Researcher: How does a binder grip exposed β-strands where greasy side chains lie among charged ones? That is the problem posed by this site on a DUF4348 domain-containing protein from Balneolaceae. The binder is a nanobody, numbered sequentially along its chain.

Target: MRYFPIIILILFQTATAQTSDGTEVIQAVLDADQIENYLHLDLPERTPLYLLKNKFVDETVDLSVKGQKVLLIEEESDSVKNYIQFLDLDIGEDKAEFELYYKMENMLIKGRLKRLDGQWQVDAIEDIIEF

Starting nanobody: EVQLAESGGGLVEPGGSLRLSCAASGRITSITPMGWGRQAPGKQRELVATILKGGFPLYVDSVKGRFTISRDNAKNTVYLQMNSLKPEDTAVYYCNAALGGSLHEGDLSWGQGTQVTVSS

Modelled complex:
Amino acid sequence: MRYFPIIILILFQTATAQTSDGTEVIQAVLDADQIENYLHLDLPERTPLYLLKNKFVDETVDLSVKGQKVLLIEEESDSVKNYIQFLDLDIGEDKAEFELYYKMENMLIKGRLKRLDGQWQVDAIEDIIEF
Amino acid sequence: EVQLAESGGGLVEPGGSLRLSCAASGRITSITPMGWGRQAPGKQRELVATILKGGFPLYVDSVKGRFTISRDNAKNTVYLQMNSLKPEDTAVYYCNAALGGSLHEGDLSWGQGTQVTVSS
Repeated sequence: MRYFPIIILILFQTATAQTSDGTEVIQAVLDADQIENYLHLDLPERTPLYLLKNKFVDETVDLSVKGQKVLLIEEESDSVKNYIQFLDLDIGEDKAEFELYYKMENMLIKGRLKRLDGQWQVDAIEDIIEF
Repeated sequence: EVQLAESGGGLVEPGGSLRLSCAASGRITSITPMGWGRQAPGKQRELVATILKGGFPLYVDSVKGRFTISRDNAKNTVYLQMNSLKPEDTAVYYCNAALGGSLHEGDLSWGQGTQVTVSS
């Protein structure tokens, strides 16, 4: 009696490649040169970078900036100031938009991304407001 | 078009409180960012507080902990509760709306302003 192996492994994994788009989009935002410049990560007080958990960001994200892991915080804090909070993250098939708040600079940044050859990259920074 | 009508300004002692209101009408929605700026004598107008879509509030550092922005979407009205007022809070307070989403001064729609004076 022969067992017939189910050969769905490759096709099924190809179908699930897009389930991590949220993490890939956030990583692309953090890697953008213009965002990096506003974060001033060359300064000692600007590492580690924290990211506030919310409906856009949960514990499944695995992110890095400048070779260091981006750490998560559970709630807004006056004692941890070097954090980003995503206020909006709208991911379509080949375009995305974001709005983030950077606590250290009391700064809003809005921008958009495009998907090019399966890779997300920041297309434009549309607005920057420091309070 | 949008119309912004501020009210609630006045004269108050240091340490006192005022509540500003801004009734909005016209082309405005619950996701339109709205807020307040102020212009003190001899100074440029500065942003004070903004409430973004989803109700996220932002404040300039000098008013954090003392001022609270809030929004009643059913009335299209934004409020600024100002507590622990100081003489340096003396200014004309202007309501604003970011119809195009930008918070830069020249991109905002502004009201006519309401005077707040904090003085002994």

Modeller: It has to cover the nonpolar surface while accommodating the charges. All structures and binding effects here are computed, not measured. Each trial changes the nanobody and is compared with the reference, the best design so far.

Researcher: The first trial is Leu58Phe+Tyr59Ser+Gly101Gln. In CDR2, Leu58 rests on target Tyr101, Leu108 and Phe131, and Tyr59's backbone hydrogen-bonds to target Asn106. CDR3's Gly101 grazes target Lys110 and Asp127. Is this worth synthesizing for tighter binding?

Modeller: No, it is predicted to bind far worse. No reliable pose emerges, so the contacts cannot tell us which change is responsible.

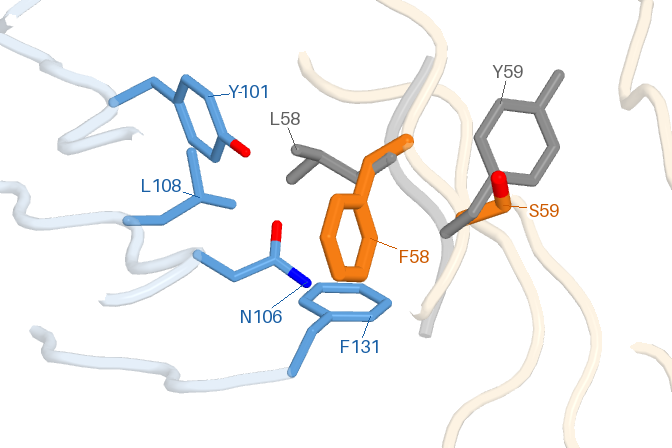
Leu58Phe+Tyr59Ser overlaid on the earlier pose near target Tyr101, Asn106, Leu108 and Phe131, with old side chains gray, new ones orange and target residues blue. Dashes in these pictures mark polar contacts in a single prediction; the text follows the consensus of the predictions, so the two can differ.

Researcher: Does Leu58Thr+Tyr59Phe+Gly101Ala, replacing those same residues, weaken binding?

Modeller: Yes, greatly, in the prediction, and the pose is again uncertain. Polar threonine may suit the greasy patch poorly, or the loop may need glycine's flexibility.

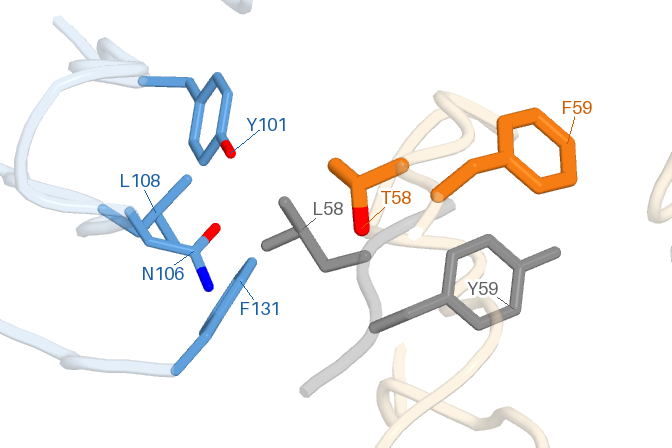
Leu58Thr+Tyr59Phe near target Tyr101, Asn106, Leu108 and Phe131.

Researcher: Gly54Asp+Leu99Pro changes CDR2 and CDR3 residues with no steady hold on the target. Favourable or unfavourable?

Modeller: Favourable for predicted binding, so this becomes the reference. Neither new residue makes a lasting contact. An effect on loop shape is possible, but the contacts don't explain the gain.

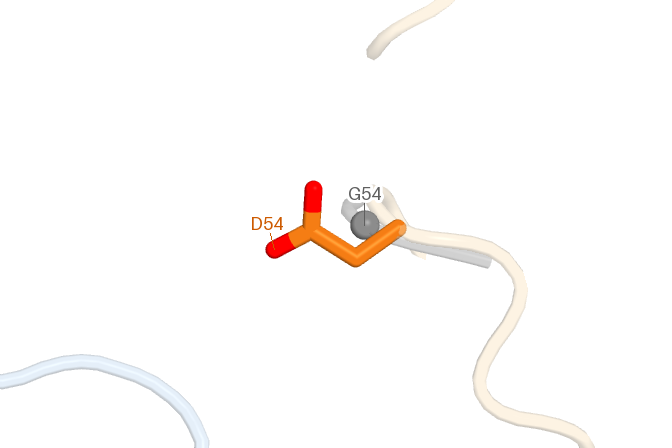
Gly54Asp, with no target residue close enough to draw.

Researcher: Tyr59Asp+His104Glu alters the Asn106 partner and a CDR3 histidine that hydrogen-bonds to target Asp127 and lies against it and Ile129. Could you say whether that is favourable?

Modeller: It is computed to be unfavourable. Asp59 keeps the backbone bond, but Glu104 loses the histidine's contacts and puts a negative charge beside target Asp127. Repulsion is plausible, though Asp59 may contribute.

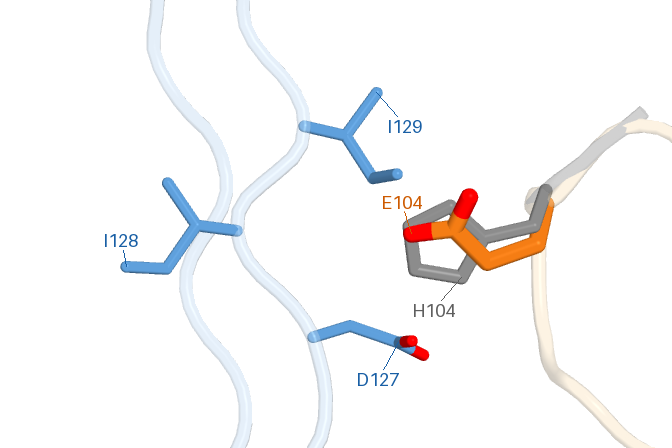
His104Glu near target Asp127, Ile128 and Ile129.

Researcher: Take Gly101Ile+Ser102Asn+Leu103Tyr in CDR3. Gly101 brushes target Lys110, Ser102 brushes Asp127, and Leu103 sits against Ile129. Could this weaken the interaction?

Modeller: Yes, the model has it much weaker. Asn102 gains a hydrogen bond to target Lys110 and Tyr103 still meets Ile129, but Ile101 makes no stable contact and the binder's His104 loses its packing on Ile129. The added bulk may displace the loop.

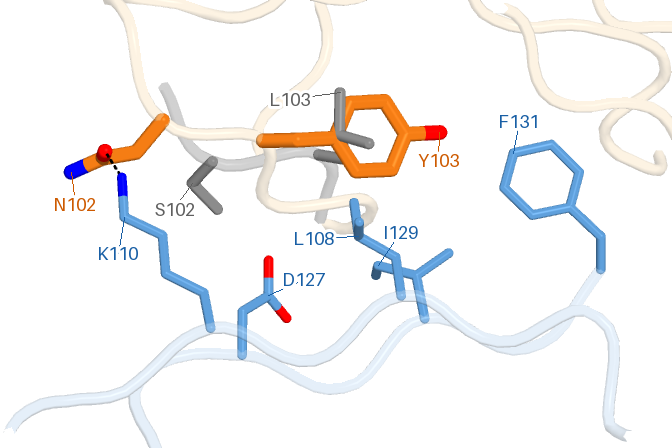
Ser102Asn+Leu103Tyr near target Leu108, Lys110, Asp127, Ile129 and Phe131.

Researcher: His104Leu replaces the histidine touching target Asp127 and Ile129. Is it worth making?

Modeller: Probably not; predicted binding looks unchanged, and the reference stays. Leucine gives up the hydrogen bond but still leans on Ile129, suggesting that nonpolar contact can suffice here.

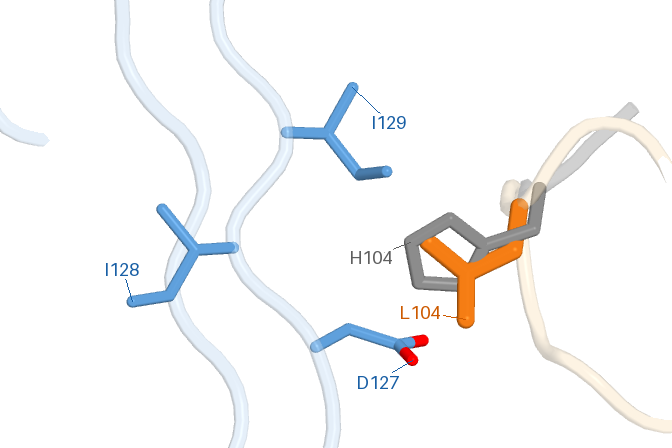
His104Leu near target Asp127, Ile128 and Ile129.

Researcher: Does Leu58Ala, at the residue against target Tyr101, Leu108 and Phe131, weaken binding?

Modeller: Yes, it is predicted to. Alanine reaches only Phe131, so a methyl group seems too small to fill this hydrophobic patch.

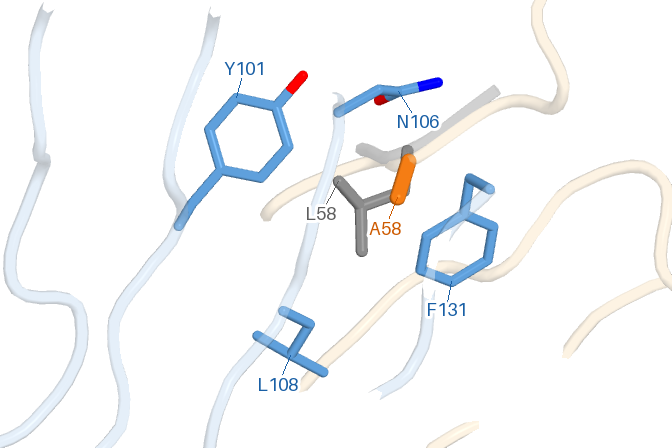
Leu58Ala near target Tyr101, Asn106, Leu108 and Phe131.

Researcher: Phe56Ser changes a CDR2 ring lying across target Gln85, Leu87 and Tyr101. Which way does it go?

Modeller: Strongly unfavourable, by the prediction. Serine only skims Gln85. The binder's Leu52 picks up contact with target Leu87, but apparently cannot replace the broad nonpolar cover of the ring.

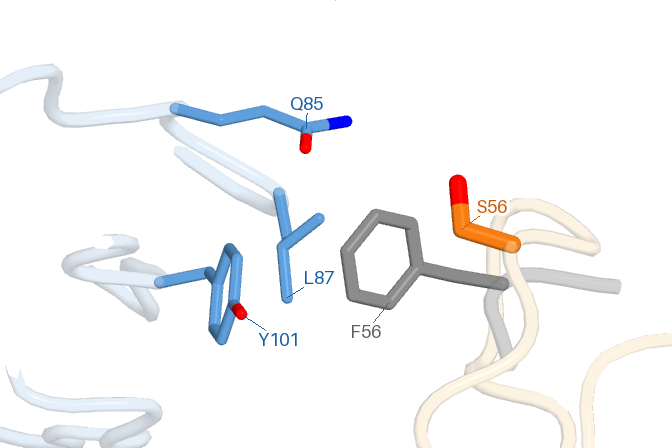
Phe56Ser near target Gln85, Leu87 and Tyr101.

Researcher: Is Pro99Val favourable? The proline has no consistent target contact.

Modeller: It looks neutral in the model, so proline stays. Valine makes no steady contact either, and proline's rigidity appears unnecessary here.

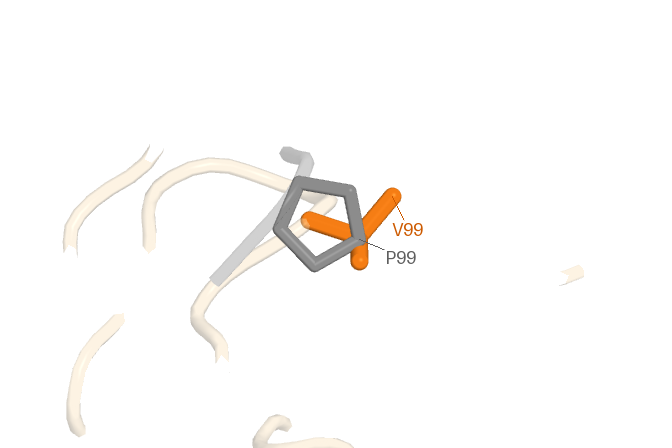
Pro99Val, with no target residue close enough to draw.

Researcher: Could Tyr59Arg, where the backbone bonds to target Asn106, weaken the interaction?

Modeller: Yes, a large loss is predicted. The backbone bond survives, but the binder's Lys53 stops packing against target Asp88. A flexible, charged side chain might unsettle CDR2, though the contacts don't show how.

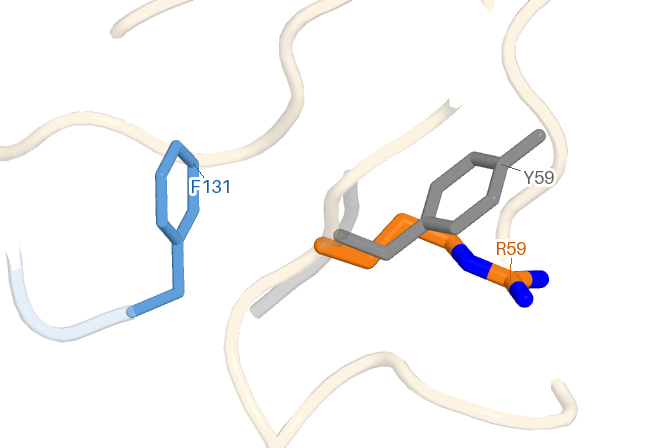
Tyr59Arg near target Phe131.

Researcher: Consider Leu52Asn+Tyr59Met+His104Trp. CDR2's Leu52 contacts target Leu108, Tyr59 bonds to Asn106, and His104 meets Asp127 and Ile129. Worth synthesizing?

Modeller: No, expect far weaker binding. Asn52 leaves target Leu108 and just brushes Leu87 and Glu99. Met59 keeps the backbone bond, while Trp104 retains only Ile129. Losing the leucine pairing may matter, but the effects are not separated.

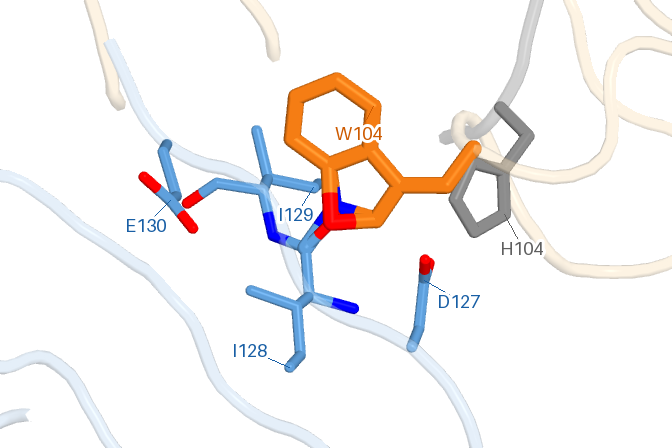
His104Trp near target Asp127, Ile128, Ile129 and Glu130.

Researcher: Phe56Leu+Leu58Trp changes both residues that flank target Tyr101. Does it weaken binding?

Modeller: Yes, severely in the prediction, and no dependable pose is found. Both new residues are hydrophobic, so shape may matter: leucine could cover too little, or tryptophan could crowd the patch.

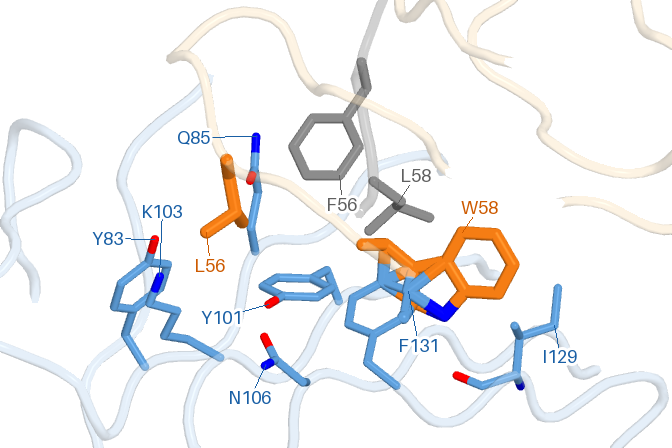
Phe56Leu+Leu58Trp near target Tyr83, Gln85, Tyr101, Asn106 and Phe131.

Researcher: Is Leu58Val favourable or unfavourable, given leucine's contacts with target Tyr101, Leu108 and Phe131?

Modeller: Favourable for modelled binding, and it becomes the reference. Valine keeps the same partners. Its compact, branched shape may fit more neatly than leucine while filling space that alanine leaves empty.

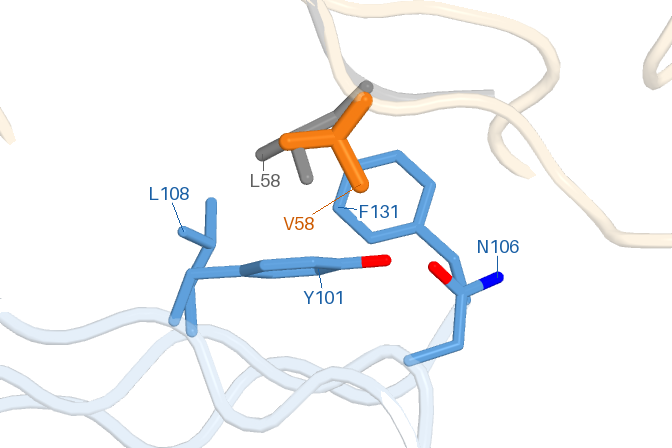
Leu58Val near target Tyr101, Asn106, Leu108 and Phe131.

Researcher: With Val58 present, His104 bonds to target Asp127 and rests on Ile129. Is His104Leu favourable now?

Modeller: It is again predicted to be neutral and is not kept. Leucine holds on to Ile129, and the lost hydrogen bond seems dispensable.

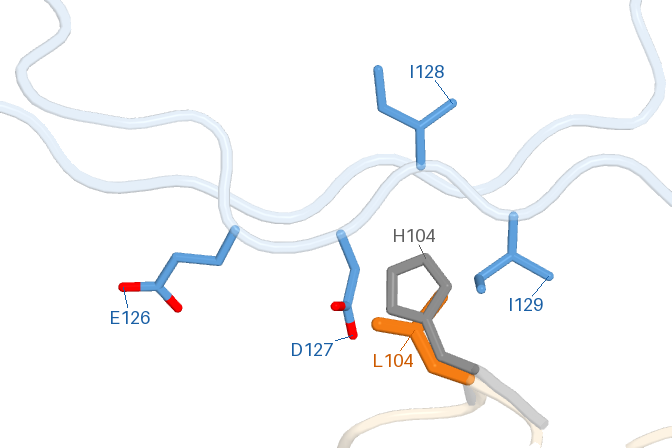
His104Leu near target Glu126, Asp127, Ile128 and Ile129.

Researcher: Pro57Thr+His104Leu+Asp107Asn combines that change with ones in CDR2 and CDR3 at residues lacking steady target contacts. Could it weaken the interaction?

Modeller: Unlikely; it is predicted to strengthen it, giving a new reference. Leu104 now lies against both target Asp127 and Ile129, while Thr57 and Asn107 form no lasting contacts. Since His104Leu alone is neutral, the gain probably needs one or both companions, perhaps through loop shape or one less negative charge facing an acidic target.

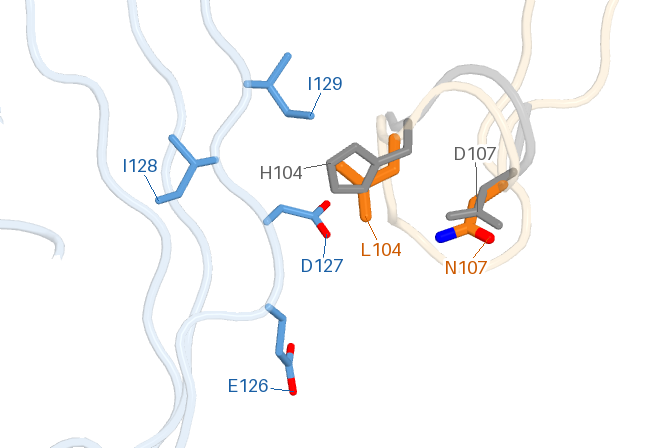
His104Leu+Asp107Asn near target Glu126, Asp127, Ile128 and Ile129.

Researcher: Gly55Asp alters a CDR2 residue with no regular target partner. Is it worth making?

Modeller: Probably not; computed binding is about the same, so glycine stays. Aspartate finds no partner either, which may explain the tolerance.

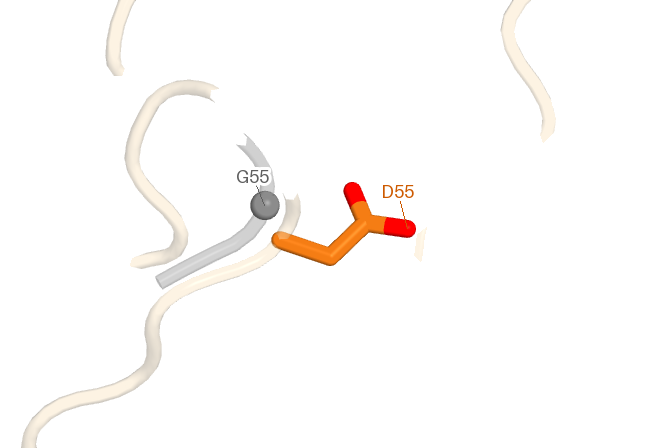
Gly55Asp, with no target residue close enough to draw.

Researcher: Does Tyr59Phe, at the backbone link to target Asn106, weaken binding?

Modeller: No, predicted binding looks unaffected, and tyrosine stays. The backbone bond persists and the hydroxyl seems expendable. Given the result with arginine, the ring may help support the loop.

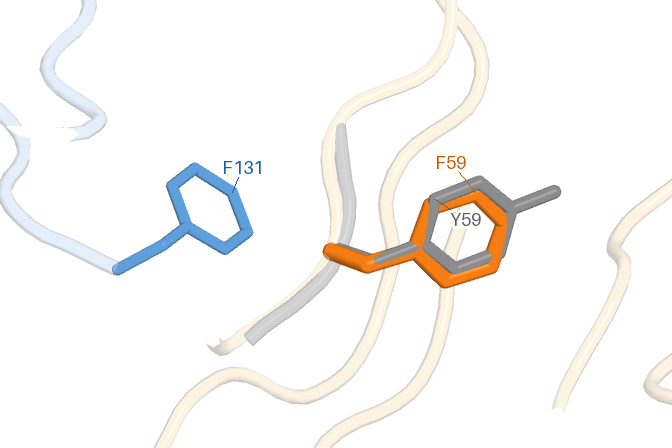
Tyr59Phe near target Phe131.

Researcher: Which design is best overall?

Modeller: The one carrying Gly54Asp+Pro57Thr+Leu58Val+Leu99Pro+His104Leu+Asp107Asn. It has a confidently modelled interface and is predicted to bind far better than the start.

Final nanobody: EVQLAESGGGLVEPGGSLRLSCAASGRITSITPMGWGRQAPGKQRELVATILKDGFTVYVDSVKGRFTISRDNAKNTVYLQMNSLKPEDTAVYYCNAAPGGSLLEGNLSWGQGTQVTVSS

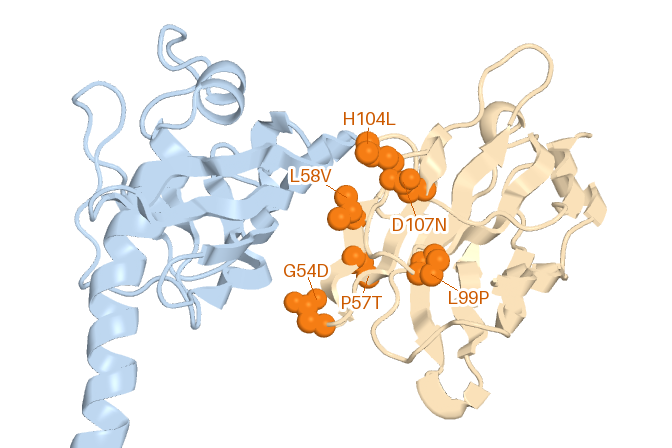
The whole final complex, with the target pale blue, the binder pale orange and side chains that differ from the start as orange spheres.

Researcher: What does this target want from a binder?

Modeller: The predictions favor well-fitted nonpolar cover from CDR2: a ring at binder position 56 over target Gln85, Leu87 and Tyr101, and valine at 58 against Tyr101, Leu108 and Phe131. The binder's Leu52 also covers target Leu108, while its Leu47, Thr50 and Val60 gather around target Phe131. Binder position 59 takes either tyrosine or phenylalanine.

Polar contacts complete the modelled interface. The binder's Lys53 forms a salt bridge with target Asp88, and its Asp61 and Tyr59 backbone bond to target Asn106. In CDR3, the Gly101 backbone bonds to target Lys110, Ser102 and the Leu103 backbone bond to target Asp127, and Leu103 and Leu104 cover target Ile129. Histidine also serves at binder position 104.

On the binder, the predictions argue against serine at 56, alanine at 58 and arginine at 59. With less certainty, because these changes come in groups, they also discourage large rings at 58, asparagine at 52, replacing Gly101, and an acid at 104 facing target Asp127.